# Reading a minibinder interface on a HEPN AbiU2-like protein

The target is a bacterial HEPN AbiU2-like domain-containing protein, possibly just one domain of it.

Target sequence: MFTVDSNFIGEFKTGDNINYNLKVLSVLYQSQCDAPSEDAPLFCKPIIISLTSVVEALLHDLFYRINNFTSEGVENIADEVLEAVREKTLDQFATYIDGAKKHKLLGEDDDLYDELHALRQVRNRIHIQNAKQILDRDEVRVFTPACQESAELALEQVIKHVSSSYMRSDFTQGYVDDFQLPWEERLTDEM

Its binding site brings together three stretches of chain, roughly residues 10–16, 64–72 and 168–175, each part helix and part loop. The binder is a 64-residue miniprotein that faces them with its second and third helices.

Starting design: SVEEELMKLVEKLQEELEKSDYDKEKAFEILKKMREIVKENPDNEALKKYFHEIADDAFEKIFQ

All structures and binding outcomes here come from computation, not experiment. Each candidate makes substitutions in the incumbent, the best design so far.

## Helix 2 and the target's 168–175 stretch

The first candidate, K32→R + R35→H, is predicted to improve binding and becomes the incumbent. Binder K32 only grazes target Y175, whereas R32 lies against target F171. H35 keeps the old arginine's contact with target Y175 but loses its hydrogen bond to the backbone of target Q173. Closer packing at position 32 may outweigh that loss, though this pair cannot separate the effects.

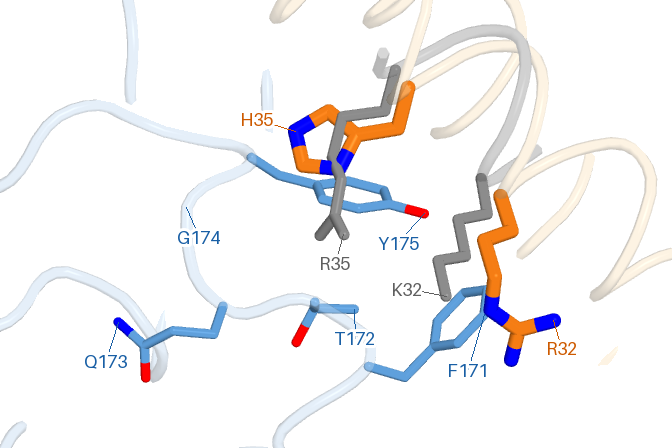
K32→R + R35→H beside target F171 to Y175, with old side chains gray, new ones orange and target residues blue. Only one of the repeated predictions is pictured each time, with dashes for its possible hydrogen bonds; some don't hold up in repeat predictions, and the text doesn't count them.

## Helix 3 and the binder's tail

With D56→E + F59→Y, predicted binding is far weaker. In the incumbent, D56 hydrogen-bonds to the backbone of target F12 and K13, despite the like charge of target E11 nearby. Binder F59 nestles among target F12, F171 and T172. The candidate cannot be placed reliably. A longer acid might overshoot the backbone, or the added hydroxyl might crowd its neighbours.

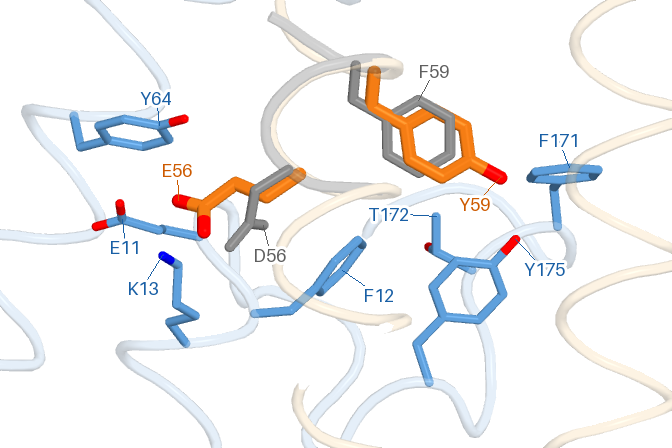
D56→E + F59→Y laid onto the earlier pose, near target E11, F12, K13, F171 and T172.

E53→L is inferior by the score. Binder E53 rests against target K13, and the leucine version has no dependable placement. Losing a negative charge beside that lysine is a plausible cost.

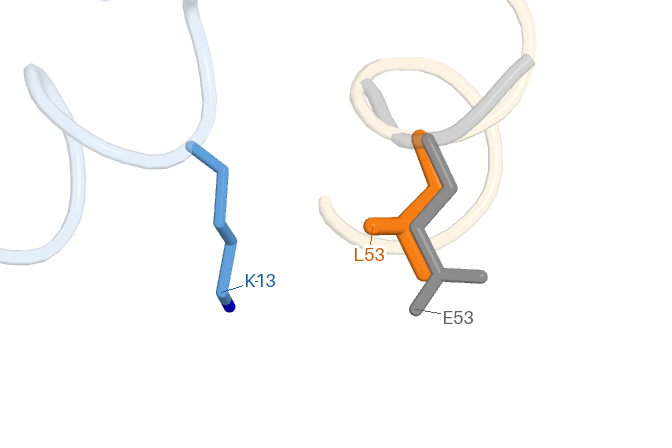
E53→L beside target K13.

Q64→N, in the binder's terminal loop, is predicted to impair binding. The glutamine only brushes target N68 and T70, yet with the shorter amide the binding arrangement becomes uncertain. Such light contacts do not explain the result.

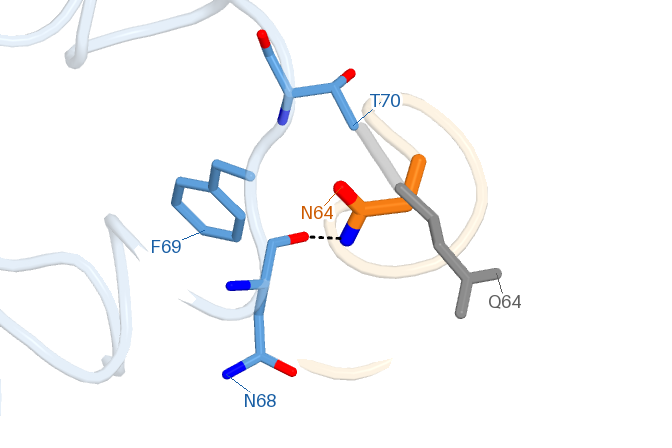
Q64→N near target N68, F69 and T70.

For K49→S + H52→F, predicted binding is far stronger, and both substitutions are carried forward. Binder position 49 trades a salt bridge with target D16 for a hydrogen bond to target K13. Binder H52 contacts target F12, D16 and V176, hydrogen-bonding to D16 and the Y175 backbone. F52 gives up those bonds and settles against target F12, K13, D16 and Y175.

Elsewhere, binder R32 gains hydrogen bonds to the backbone of target D170, F171 and Q173, while binder K48 loses its salt bridge to target D177. A nonpolar ring may suit the aromatic surroundings of position 52, but the gain belongs to the pair.

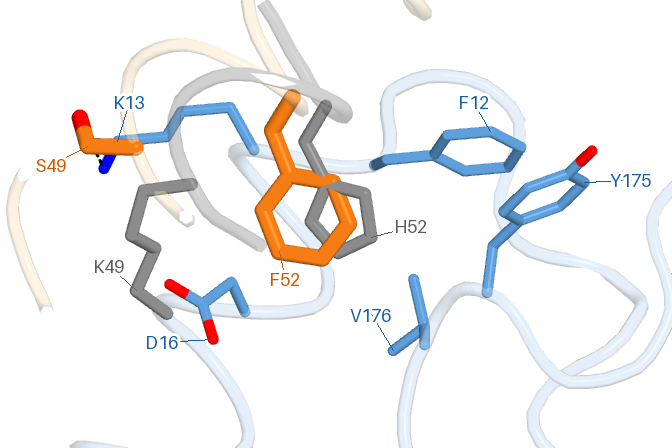
K49→S + H52→F with target F12, K13, D16, Y175 and V176.

## Around target Y175 and F69

L31→Q + R32→Y is far inferior by the score. On helix 2, L31 skims target Y175, while R32 bonds to that tyrosine and the nearby target backbone. No trustworthy complex emerges for the candidate. Tyrosine cannot reproduce arginine's spread of hydrogen-bond donors, and glutamine makes a hydrophobic position polar, so either could be responsible.

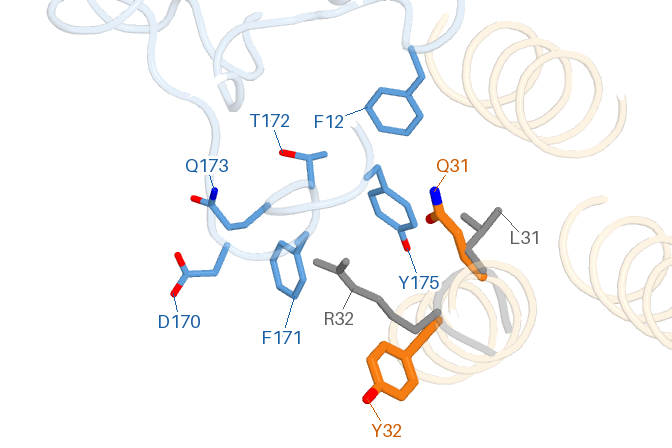
L31→Q + R32→Y laid onto the earlier pose, near target D170, F171, Q173 and Y175.

F63→T is predicted to impair binding severely. At the end of helix 3, F63 lies against target F69 and E72, and its backbone hydrogen-bonds to that of target T70. With threonine, the binder's placement is unresolved. This small, branched side chain probably supplies too little nonpolar surface, and it is also less favorable in a helix.

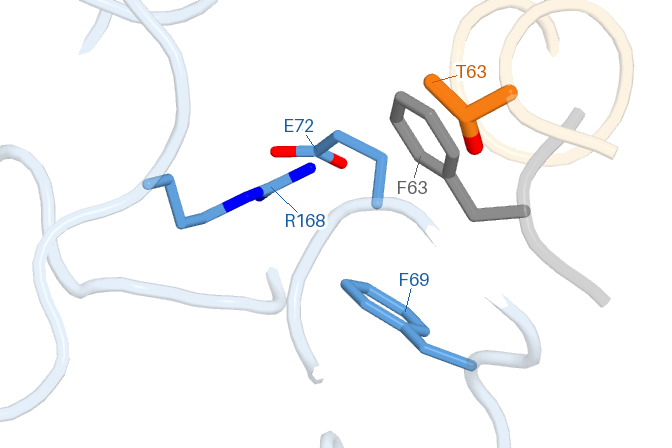
F63→T with target F69, E72 and R168.

E60→V is superior by the score and joins the incumbent. This helix 3 position loses a hydrogen bond to target Y64 and meets target F69 instead, as binder F59 now does too. Hydrophobic packing around that ring appears to be worth more than the polar contact.

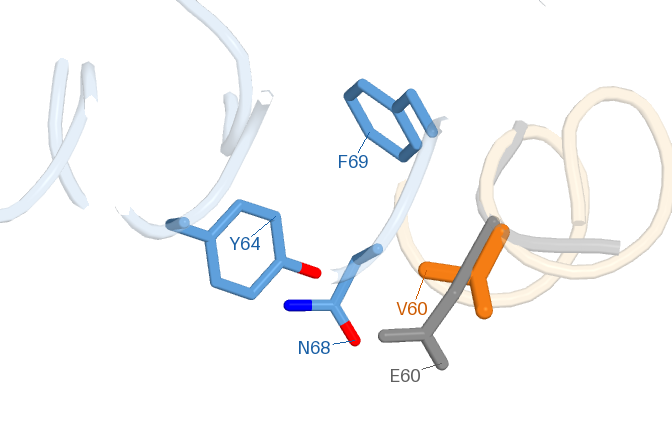
E60→V beside target Y64, N68 and F69.

## Helix 2 beside target F171

F28→Y leaves predicted binding about the same, so the incumbent stays. Either ring leans on target F171, and the hydroxyl finds no new partner on the target.

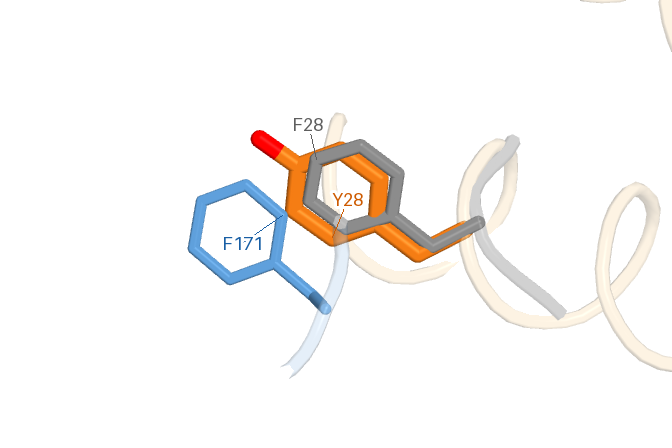
F28→Y beside target F171.

Predicted binding is much weaker with R32→I. Isoleucine contacts target F171, but arginine's packing against target Y175 and its hydrogen bonds to the target's D170, F171 and Q173 backbone are gone. Binder F63 also loses backbone bonding to target S71. New contacts from binder L31, F52 and Q64 do not compensate. This single substitution suggests that arginine's reach and hydrogen bonding matter more here than hydrophobic contact.

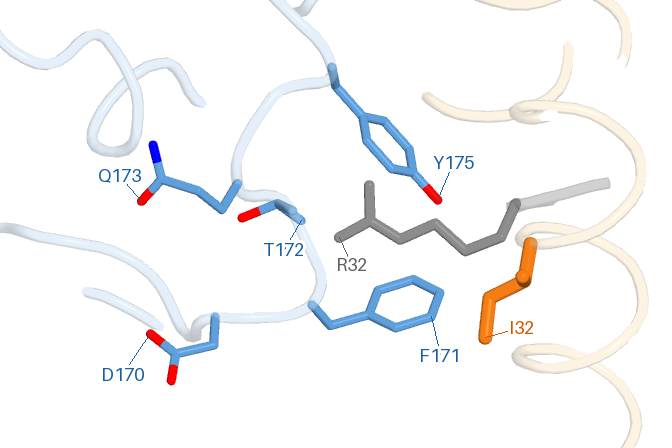
R32→I with target D170, F171, Q173 and Y175.

## Helix 3's end and binder positions 28, 31 and 53

E53→Y + F63→R proves far inferior by the score. Binder E53 by now only grazes target K13, and Y53 makes no consistent target contact. R63 merely brushes target T70 and S71, losing phenylalanine's backbone bonds to them and its packing with target F69 and E72. Binder R32 also loses its bonds to the target backbone, although binder L31 and Q64 gain contacts. A charged side chain may fit poorly beside target F69, but replacing E53 could contribute too.

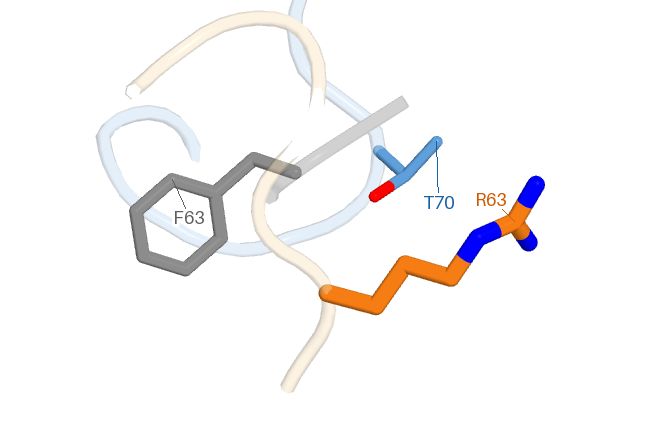
F63→R near target T70, with the old binder laid onto the new pose.

L31→I + F63→L is about level with the incumbent by the score and is not adopted. I31 sits more fully against target Y175 than leucine does. L63 keeps the contacts with target F69 and E72 and the backbone bonds to T70 and S71, and also reaches target F171. Position 63 thus seems to need hydrophobic bulk more than aromaticity.

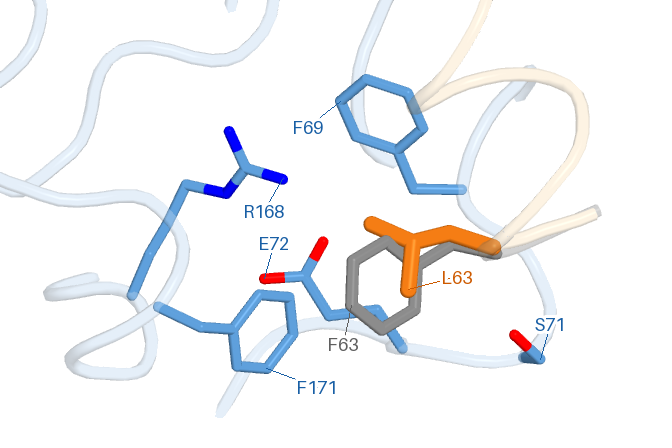
F63→L among target F69, S71, E72, R168 and F171.

With F28→Y + F63→L, predicted binding is essentially unchanged, and the incumbent remains. Y28 keeps the contact with target F171, while L63 again preserves phenylalanine's contacts and adds F171. Binder F52 also meets target K13, with no evident net benefit.

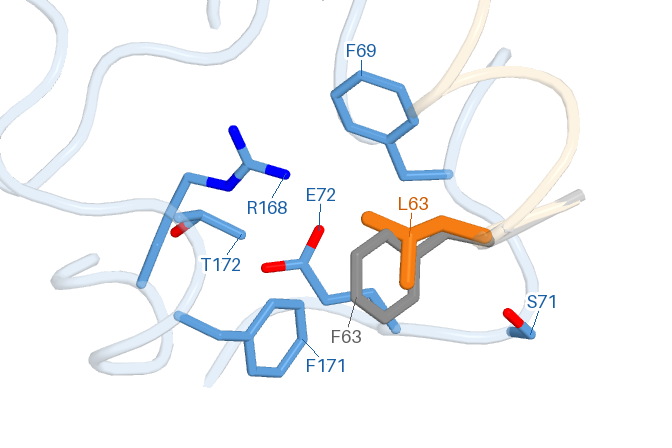
F63→L with target F69, S71, E72, F171 and T172.

L31→I alone makes no clear difference by the score and is not kept. A glancing contact with target Y175 again becomes fuller packing, which shows that extra contact need not strengthen predicted binding.

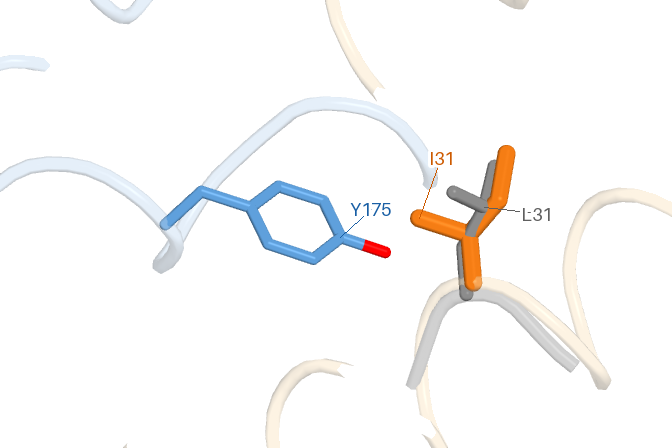
L31→I beside target Y175.

## Binder positions 32 and 52

R32→Q + F52→V is predicted to impair binding greatly. Q32 only skims target F171 and Y175, without arginine's bonds to the backbone. V52 touches target F12 and K13 but loses the ring's contacts with target D16 and Y175. Binder F59 parts from target F69, while binder H35 and A55 gain contacts with target G174 and Y175, respectively. Both new side chains may be too short, and their separate costs are unknown.

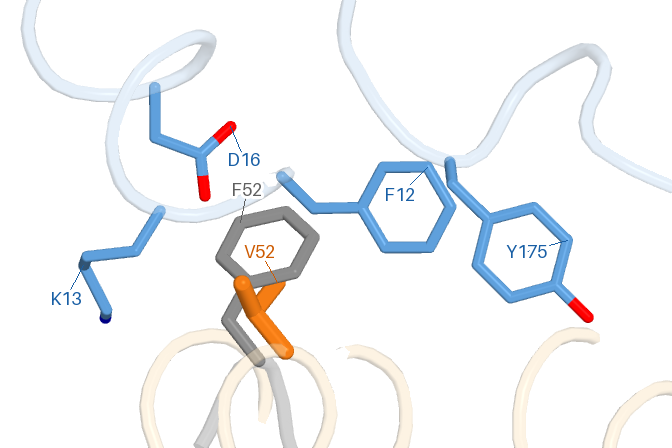
F52→V with target F12, K13, D16 and Y175.

## The interface as a whole

The best design carries K32→R + R35→H + K49→S + H52→F + E60→V. Its predicted binding is far stronger than the starting design's, and its interface is modelled with confidence.

Final design: SVEEELMKLVEKLQEELEKSDYDKEKAFEILRKMHEIVKENPDNEALKSYFFEIADDAFVKIFQ

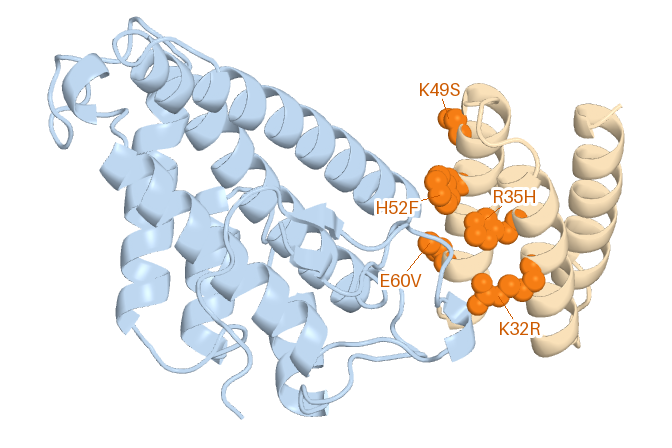
The final complex, with the target pale blue, the binder pale orange and side chains that differ from the start as orange spheres.

The predictions favor a hydrophobic face on helix 3. Binder F51, F52, A55, F59 and V60 cover target F12, F69 and Y175, with valine preferred to glutamate at 60. Position 63 suits a bulky nonpolar residue, phenylalanine or leucine, with its backbone bonded to target T70 and S71. On helix 2, position 28 accepts phenylalanine or tyrosine, and 31 accepts leucine or isoleucine.

Among polar contacts, the clearest preference is for arginine at 32, reaching the target backbone at D170, F171 and Q173. Binder D56 bonds to the backbone of target F12 and K13, and binder K48 pairs with target D16, though neither is tested alone.

The predictions argue against isoleucine at 32, threonine at 63, leucine at 53 and asparagine at 64. Paired substitutions also suggest caution, less certainly, about tyrosine or glutamine at 32, arginine at 63, shrinking F52, and altering D56 and F59.